# Side-Chain Replacements in a Minibinder Against a Glyoxalase Family Protein

The target is a glyoxalase family protein from *Streptomyces lincolnensis*; the chain shown may be one domain of it.

Target sequence: MTIRRVVPNIQVASEEGVARSRDFYGLLGFEEVMSMGWVTTLASPANPTAQVSLFTEERTGSVVPDLSVEVEDVDTVYAQVVASGAEVVRELRDEEWGVRRFFVRDPNGRVVNVLTHRPR

Starting binder sequence: SEEEEWRFLRKSIRKLVKRYIKEAREEGKDPREEAKRRVIFDILISYPFSKKDFKRFFRMLEEAIDKYL

Here is the predicted structure of the unmutated complex.
């Protein structure tokens, strides 16, 4: 089993907090690649798949995952997660936009979006 | 190819927008803003887009919203 990518999704209280966070992550080498009021994405110029997302508001009625983990074999990982007794927040399914994913709660209460990109 | 992937994504965005506009109206919410937020969220947590990719994505998203609104 291979993890391909991990992206934290960080909720921030205000747009001022986003600015401070952008400056902080800038010290680490991140640059802004997208921003619109309620969401900002930062990425490494040298490694563009190394990203951090910052959110200033919660989505309506939906659970916002705290991080995304892209794996090679999501079906095997799902079976292991279910066997462990972990809380599945969103069942494994194919999404219309080309990923197969599920959400699971880790032992600390964080929600993890576990996904793979389907062959096209 | 990269272009085949973008053609697939454009089709997917159109389907999502159409559905989310309908759902937003049923919920008494602003259909433009709600569809935009929901599609952006779905894509954002799934794809590691570059700045160039986000520009292309936003163009497709706005076109789809304008078409089905």
């Amino acid at each position: 089993m291979t993890i391909r990518r991990v992206v934290p999704n960080i909720q921030v209280a205000s747009e001022e907090g986003v600015a401070r966070s952008r400056d902080f992550y800038g010290l680490l080498g991140f640059e802004e690649v997208m921003s619109m009021g309620w969401v900002t994405t930062l990425a490494s110029p040298a490694n563009p798949t190394a990203q951090v997302s910052l959110f200033t508001e919660e989505r309506t009625g939906s659970v916002v995952p705290d991080l995304s983990v892209e794996v090679e074999d999501v079906d095997t990982v799902y079976a292991q997660v279910v066997a462990s007794g972990a809380e599945v927040v969103r069942e494994l399914r194919d999404e219309e936009w080309g990923v197969r994913r599920f959400f699971v709660r880790d032992p600390n209460g964080r929600v993890v979006n576990v996904l793979t990109h389907r062959p096209r | 190819s990269e272009e085949e992937e973008w053609r697939f994504l454009r089709k997917s965005i159109r389907k999502l927008v159409k559905r989310y506009i309908k759902e937003a109206r049923e919920e008494g919410k602003d259909p433009r803003e709600e569809a935009k937020r929901r599609v952006i969220f779905d894509i954002l947590i799934s794809y590691p887009f570059s700045k160039k990719d986000f520009k292309r994505f936003f163009r497709m998203l706005e076109e789809a919203i304008d078409k089905y609104l």

Structures and effects alike are computed, not measured: each effect reported here reflects how a structure prediction model rates the interface.

## Step 1: D42L/I45L/S46K/P48Y

Against the starting design, which is the first current lead, D42L/I45L/S46K/P48Y is predicted to leave a much poorer binder. The lead does not change. In it, D42, I45 and S46 sit on helix 2 and P48 in the loop that follows. The backbones of all three helix residues hydrogen-bond to the target: D42 to W97, I45 to S68 and N113, S46 to R5 and H117. P48 rests against the target's R5 and T49. With the replacements, the model no longer places the complex confidently, so no new contacts can be read. One possible factor is that K46 brings a positive charge close to the target's R5, but four changes arrive together and none can be singled out.

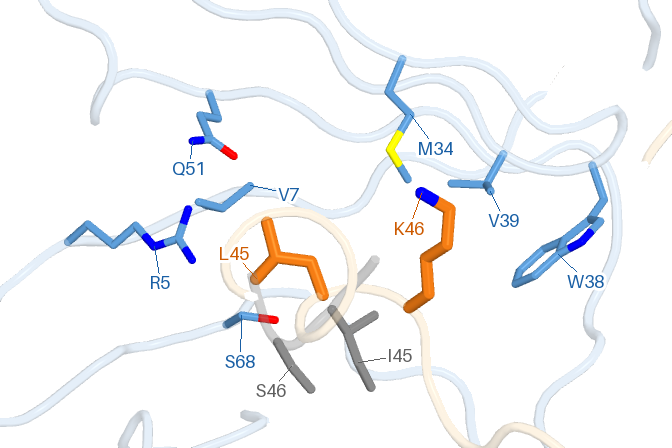
Close-up of I45L and S46K, with the old side chains in gray, the new ones in orange and target residues including R5, W38, Q51 and S68 in blue. Dashes in these pictures mark polar contacts in a single prediction; a bond that most other predictions lack is treated as absent in the text.

## Step 2: S12A

Once S12A is introduced, the modelled interaction between this binder and the target strengthens. The replacement is carried forward into the current lead. Position 12 is on helix 1, where the side chain of S12 hydrogen-bonds to the backbone of the target's E96 and also touches W97. A12 gives up the hydrogen bond and keeps the W97 contact. Because this is a single change, the predicted gain belongs to it alone. A likely reason is that a small nonpolar side chain suits the aromatic surface of W97 better than a polar one.

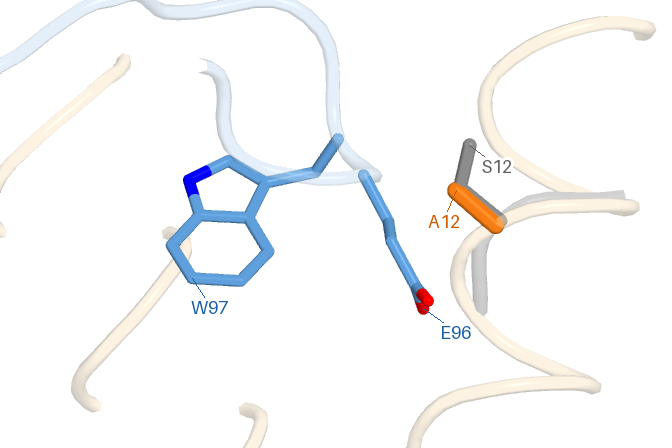
Close-up of S12A with the target's E96 and W97.

## Step 3: E5M/S46D/P48S

Replacement E5M/S46D/P48S has a predicted effect that is favorable for binding, and all three changes join the current lead. On helix 1, neither E5 in the lead nor M5 has a steady target contact. On helix 2, D46 keeps the backbone hydrogen bonds to R5 and H117 and the hydrogen bond to W97 that S46 makes. It adds a hydrogen bond to N113, contact with L115 and a salt bridge with R101. In the loop, S48 hydrogen-bonds to R5 and touches Q51, where P48 only rests against R5 and T49. The new charge pairing between D46 and R101 probably helps, though the shares of the three changes are not separated.

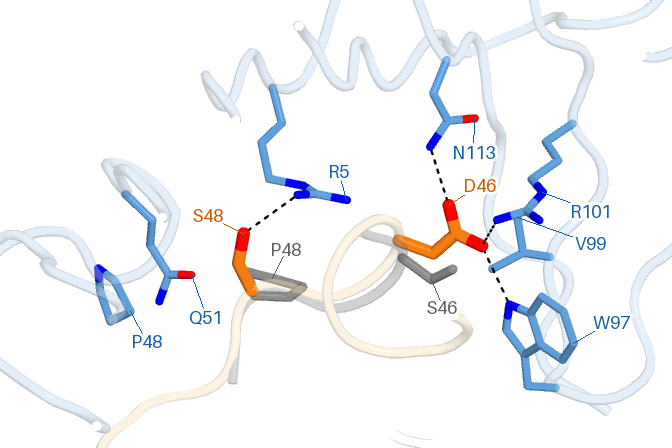
Close-up of S46D and P48S with target residues including R5, Q51, W97, R101 and N113.

## Step 4: K15R/K29L/K36I/F54Y

Against the current lead, K15R/K29L/K36I/F54Y is predicted to leave a better binder, and the four changes are carried forward. On helix 1, K15 is only marginally in contact with the target's E96, whereas R15 forms a salt bridge with it. On helix 3, Y54 keeps F54's contacts with V33, M34 and T41 and adds a hydrogen bond to T41. Position 29, in a loop, has no steady contact before or after, and position 36, on helix 2, stays at the margin of the target's M36. Elsewhere, I45 gains contact with N9 but loses its backbone hydrogen bond to N113. The added polar contacts at 15 and 54 plausibly contribute, but no change is tested alone.

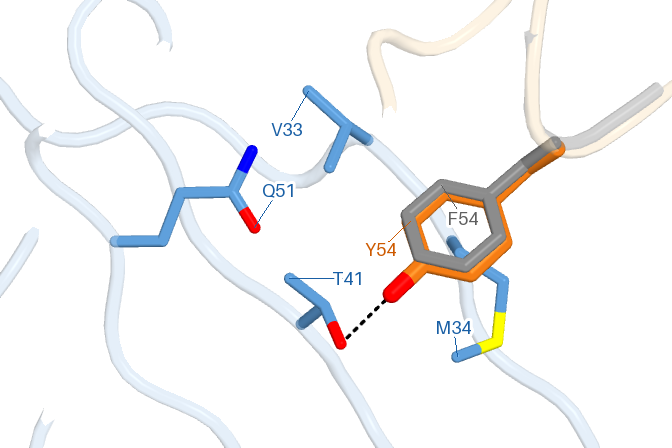
Close-up of F54Y with the target's V33, M34, T41 and Q51.

## Step 5: L9W/Y47W/Y54M

Once L9W/Y47W/Y54M is introduced, the interaction is predicted to weaken greatly, so the current lead stands. On helix 1, L9 sits against the target's W97, while W9 has only slight contact there. In the loop, W47 keeps the side-chain hydrogen bond to the backbone of W97 and the contacts with V99 and H117, and it adds G98 and P119. On helix 3, M54 still touches V33 and M34 but loses T41 altogether. A12 also loses W97. The larger side chain at position 9 may fit poorly on helix 1; the extra contacts of W47 do not compensate in the prediction.

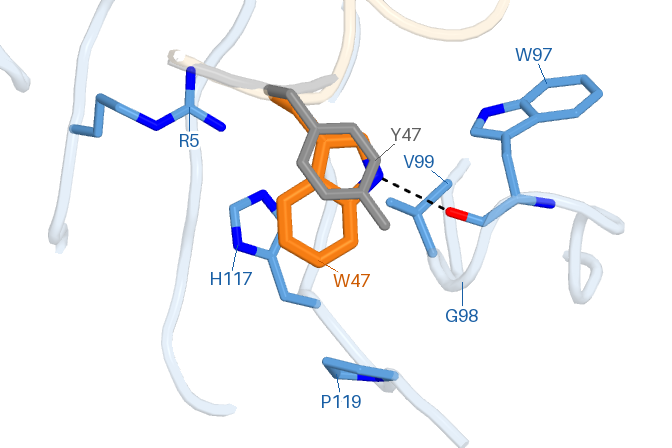
Close-up of Y47W with target residues including W97, G98, V99, H117 and P119.

## Step 6: Y20F/R37D/F49M

Replacement Y20F/R37D/F49M has a predicted effect that is unfavorable for binding, and the current lead is kept. On helix 1, Y20 hydrogen-bonds to the target's R59, and F20 has no steady contact. On helix 2, R37 rests on W38 and forms a salt bridge with E57. D37 stays on W38, gains a hydrogen bond to it, and pairs with R59 instead. In the loop, F49 loses its backbone hydrogen bond to Q51 when it becomes M49. Several contacts elsewhere also shift, some gained and some lost. The contacts do not show which replacement is responsible.

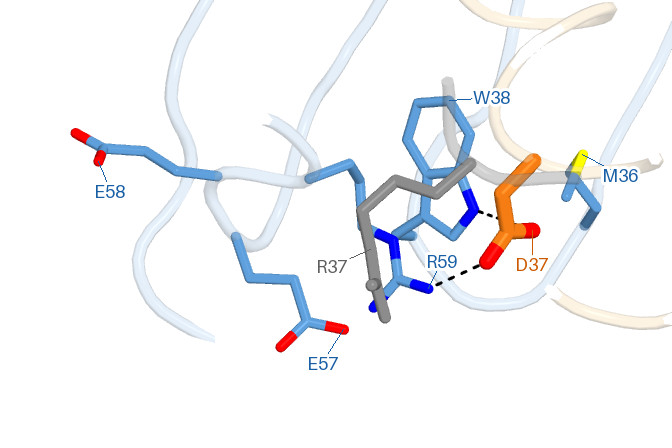
Close-up of R37D with the target's M36, W38, E57, E58 and R59.

## Step 7: E34S/F41D/D46Y/Y54V

Against the current lead, E34S/F41D/D46Y/Y54V is predicted to leave a much poorer binder, and the lead is unchanged. In that lead, three of these positions are on helix 2. E34 hydrogen-bonds to the target's T60, F41 covers W38, F55, R59 and V64 and also touches E57 and E58, and D46 pairs with R101. Y54, on helix 3, reaches V33, M34 and T41. After the replacements, the model gives no reliable placement, so the new contacts are unknown. A plausible contributor is D41, which would put a negative charge near E57 and E58 in place of a large nonpolar ring.

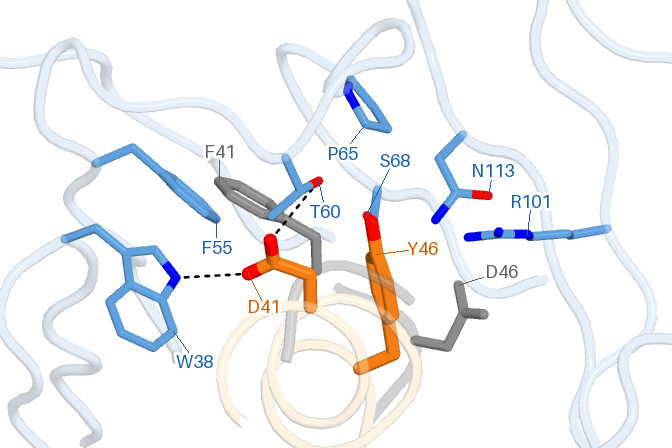
Close-up of F41D and D46Y with target residues including W38, F55, T60, R101 and N113.

## Step 8: R15Q/L44Y/I45R/F58D

Once R15Q/L44Y/I45R/F58D is introduced, the interaction is predicted to weaken greatly, and the current lead holds. On helix 1, Q15 loses the salt bridge that R15 forms with the target's E96. On helix 2, Y44 settles against M34 and V39, where L44 has only light contacts, and R45 keeps I45's contacts with N9, P65 and S68. On helix 3, D58 keeps M36 but loses M34. The likeliest inference is that an acidic side chain suits the methionine surface under position 58 poorly, though the four effects cannot be separated.

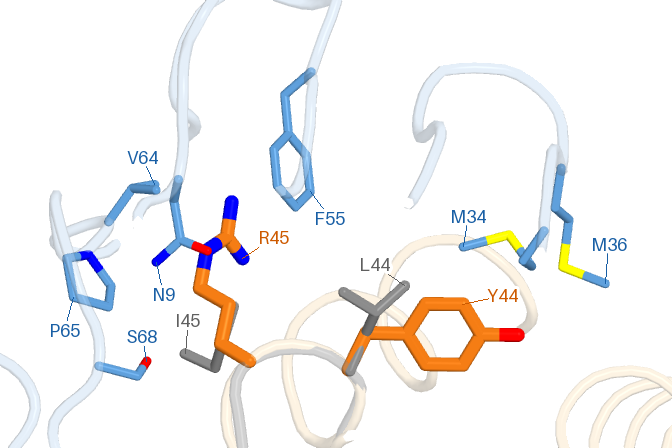
Close-up of L44Y and I45R with target residues including N9, M34, P65 and S68.

## Step 9: D46T

Replacement D46T has a predicted effect that is unfavorable for binding, and D46 stays in the current lead. Here helix 2 changes at one position only. T46 keeps the backbone hydrogen bonds to the target's R5 and H117, the hydrogen bond to W97 and the contact with V99. It loses the hydrogen bond to N113, the salt bridge with R101 and the contact with L115. The simplest explanation is charge: threonine is neutral and cannot pair with R101 as aspartate does. Some contacts of F8, R37 and I45 are lost as well.

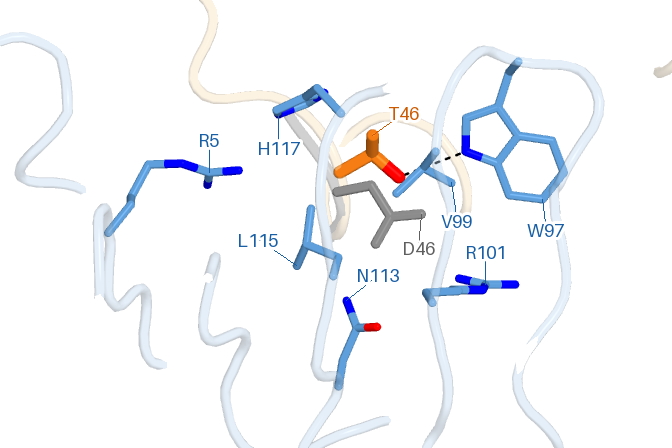
Close-up of D46T with target residues including R5, W97, R101, N113 and L115.

## Step 10: A12L

Against the current lead, A12L is predicted to leave a poorer binder, so A12 is retained. This single change on helix 1 keeps contact with the target's W97 and adds contact with E96. Its neighbors shift, however: L16 leaves W97 for E96, F8 loses E96, and R37 on helix 2 loses its salt bridge with E57. The larger side chain probably crowds the space beside W97, so that one more contact at position 12 costs others around it.

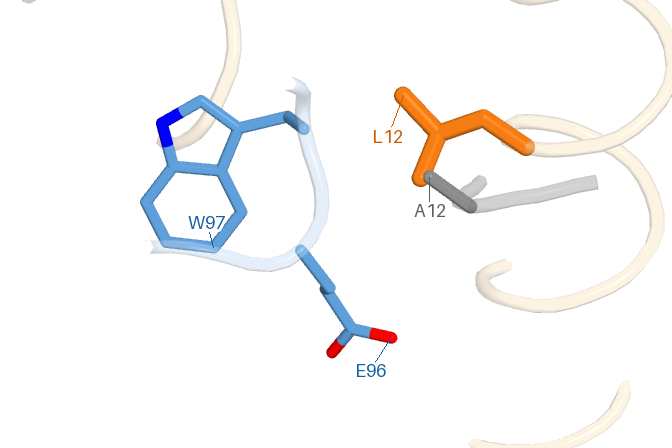
Close-up of A12L with the target's E96 and W97.

## Step 11: E4L/F8A/D42E/F58N

Once E4L/F8A/D42E/F58N is introduced, the modelled interaction weakens, and the current lead remains. On helix 1, position 4 stays at the margin of the target's R120, while A8 keeps only W97 of the four residues F8 touches: E96, W97, G98 and R120. On helix 2, D42 pairs with R59 and its backbone hydrogen-bonds to W97. E42 pairs instead with R90 and R101, lies close to the like-charged E95, and moves its backbone hydrogen bond to R101. On helix 3, N58 loses M34. The much smaller side chain at position 8 may account for part of the loss.

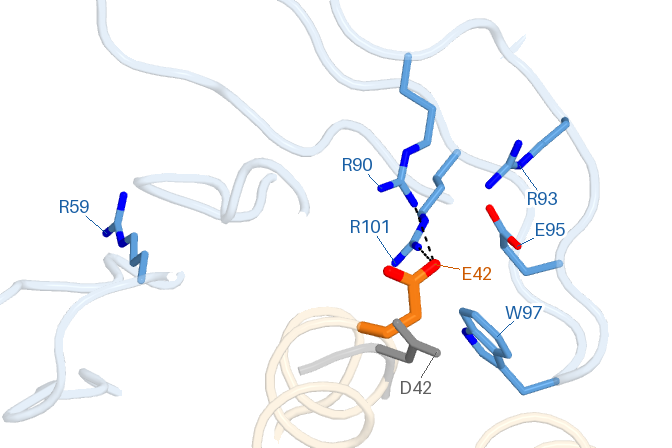
Close-up of D42E with target residues including R59, R90, E95, W97 and R101.

## Step 12: I40V/D42L/S48A/F49L

Replacement I40V/D42L/S48A/F49L has a predicted effect that is strongly unfavorable for binding, and the current lead is kept. On helix 2, V40 retains I40's contacts with the target's M36 and W38. L42 still touches W97 but loses both the salt bridge with R59 and the backbone hydrogen bond to W97. In the loop, A48 loses the hydrogen bond to R5, while L49 keeps the backbone hydrogen bond to Q51. The loss of charge at position 42 is a reasonable suspect, since leucine cannot pair with R59, but the group leaves this unproven.

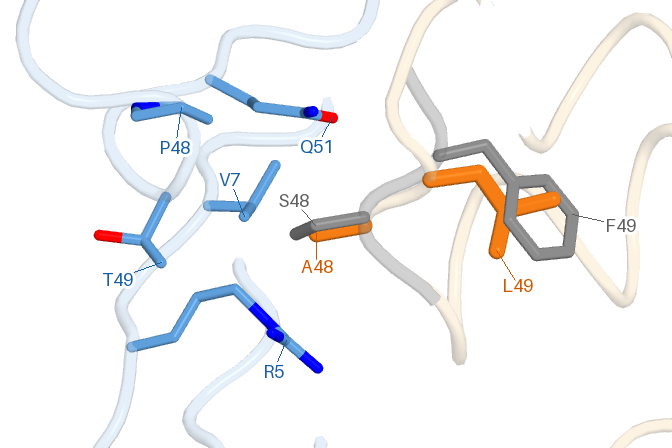
Close-up of S48A and F49L with the target's R5, V7, P48, T49 and Q51.

## Step 13: F49K

Against the current lead, F49K is predicted to leave a much poorer binder, and F49 stays. This is a single change in the loop after helix 2, so the loss is its own. Yet K49 keeps the same backbone hydrogen bond to the target's Q51, and the other shifts are small: L44 gains M34, and Y54 trades its hydrogen bond to T41 for one to Q51. Swapping an aromatic side chain for a charged one may matter in itself, but the contacts do not explain so large an effect.

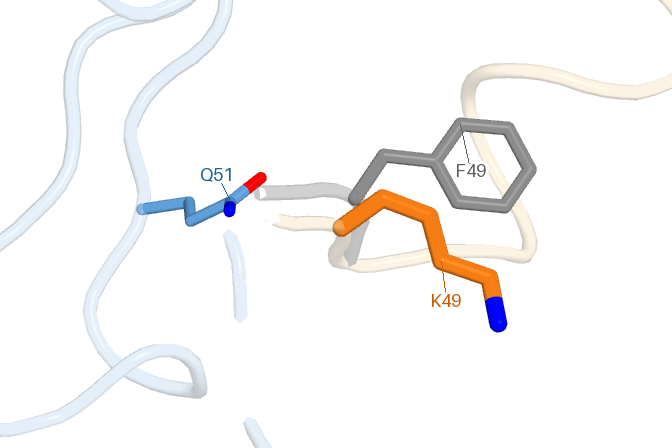
Close-up of F49K with the target's Q51.

## Step 14: I40Y/I45S/Y47R

Once I40Y/I45S/Y47R is introduced, the interaction is predicted to weaken greatly, and the current lead is unaltered. On helix 2, Y40 stays on the target's W38 but exchanges M36 for M34 and V39. S45 keeps the backbone hydrogen bond to S68 and loses the contacts with N9 and P65. In the loop, R47 keeps the side-chain hydrogen bond to the backbone of W97 and the contact with H117, but not V99. A small polar side chain at position 45 probably leaves nonpolar surface uncovered, though the three changes are not separated.

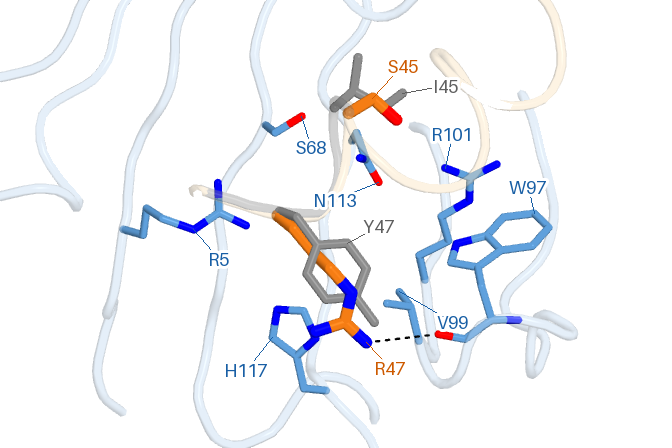
Close-up of I45S and Y47R with target residues including S68, W97, V99 and H117.

## Step 15: D42L/K51E/F58R

Replacement D42L/K51E/F58R has a predicted effect that is strongly unfavorable for binding, and the current lead stays in place. On helix 2, L42 again loses the salt bridge with the target's R59 and the backbone hydrogen bond to W97. On helix 3, E51 stays in contact with V33 as K51 does. R58 loses M34, keeps M36 and gains a side-chain hydrogen bond to the backbone of S35. That new bond does not offset the losses in the prediction, perhaps because a charged side chain is a poor substitute for phenylalanine beside methionines.

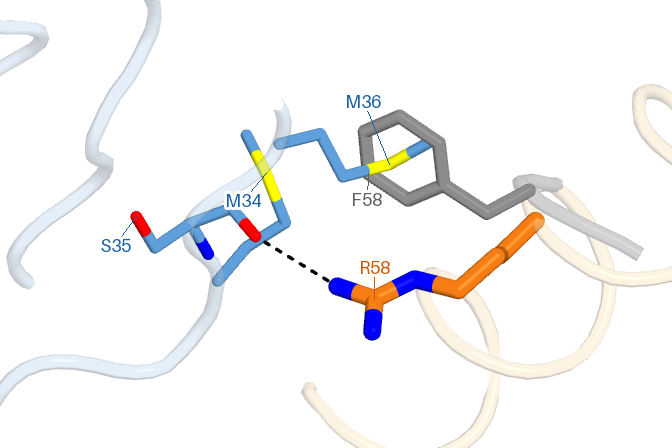
Close-up of F58R with the target's M34, S35 and M36.

## Step 16: F8M/Y20F/F41I

Against the current lead, F8M/Y20F/F41I is predicted to leave an essentially unchanged binder, and the lead is not replaced. On helix 1, M8 keeps the target's W97 and G98 but loses E96 and R120, and F20 loses the hydrogen bond to R59. On helix 2, I41 keeps W38 and V64 but gives up F55, E57, E58 and R59. The backbone hydrogen bond from D42 to W97 also disappears. Despite fewer contacts, the prediction barely moves, perhaps because positions 8 and 41 both keep sizeable nonpolar side chains.

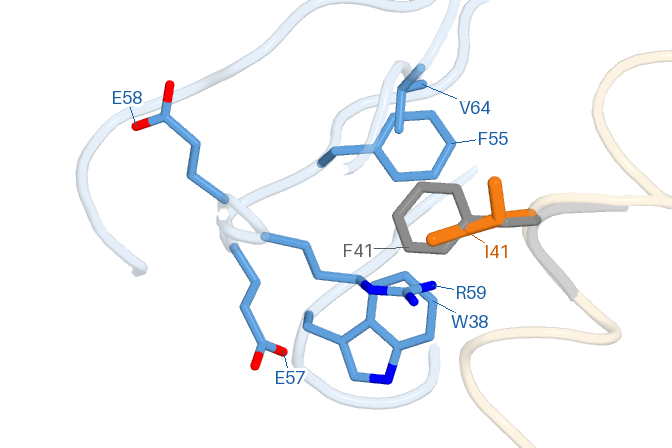
Close-up of F41I with target residues including W38, F55, E57, R59 and V64.

## Step 17: F8Y/I36L/I43M/Y54W

Once F8Y/I36L/I43M/Y54W is introduced, the modelled interaction weakens, and the current lead is retained. On helix 1, Y8 gains a side-chain hydrogen bond to the backbone of the target's E96 and keeps W97, G98 and R120. On helix 2, L36 makes firmer contact with the target's M36, and M43 stays on W97. On helix 3, W54 keeps V33 and M34 but loses both the contact and the hydrogen bond with T41. A12 also loses W97. The gains at positions 8 and 36 do not prevent the predicted loss, and the contacts do not identify its cause.

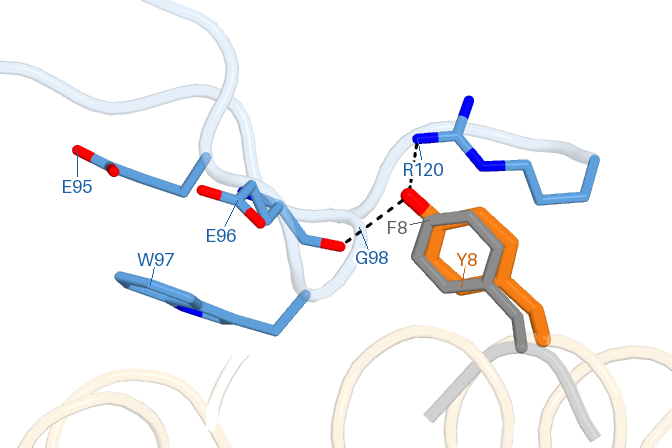
Close-up of F8Y with the target's E95, E96, W97, G98 and R120.

## Final design

The overall best is the lead formed at step 4, which carries S12A, E5M/S46D/P48S and K15R/K29L/K36I/F54Y. It is predicted to bind far better than the starting design.

Final binder sequence: SEEEMWRFLRKAIRRLVKRYIKEAREEGLDPREEAIRRVIFDILIDYSFSKKDYKRFFRMLEEAIDKYL

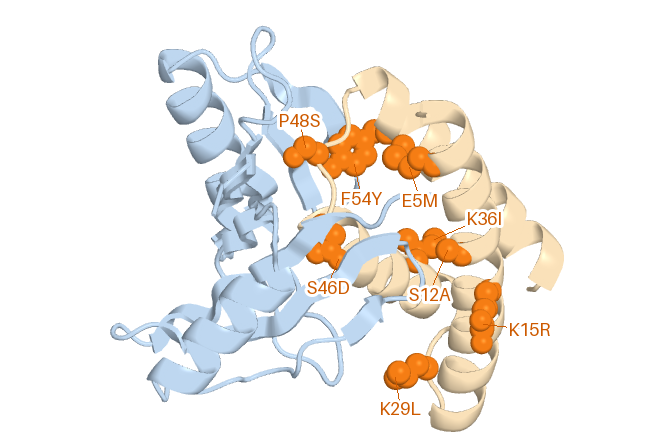
The whole final complex, with the target in pale blue, the binder in pale orange and the side chains that differ from the start as orange spheres.

## What this target wants from a binder

The predictions are clearest at the three positions tested alone. Position 12, facing the target's W97, favors alanine: serine and leucine both rate lower, so the side chain should be small and nonpolar. Position 46 favors aspartate over threonine, consistent with pairing to R101. Position 49 favors phenylalanine over lysine, for reasons the contacts do not reveal; methionine and leucine there appear only in groups that lose.

Other lessons come from grouped changes and are less certain. Aspartate at 42 pairs with R59, and every group replacing it with leucine or glutamate rates lower. Position 58, against M34 and M36, seems to want phenylalanine, since groups bringing in aspartate, asparagine or arginine all lose. Arginine at 15, facing E96, and tyrosine at 54, near V33, M34 and T41, both arrive in a favorable group, and groups that replace them rate lower. The hydrogen bond from Y54 to T41 does not seem decisive, since it is also lost in the group that leaves binding unchanged.

Positions 8 and 41 seem to need nonpolar bulk more than an aromatic ring: methionine and isoleucine are tolerated together, while alanine at 8 and aspartate at 41 occur in losing groups. The hydrogen bond from Y20 to R59 looks dispensable in that same tolerated group.

Overall, the predictions favor nonpolar side chains against W97, W38 and the methionines, and acidic ones facing R59 and R101. They advise against extra bulk at 12, loss of the acid at 46 and a lysine at 49. They also caution against judging a replacement by its number of contacts, because several that gain contacts still rate lower.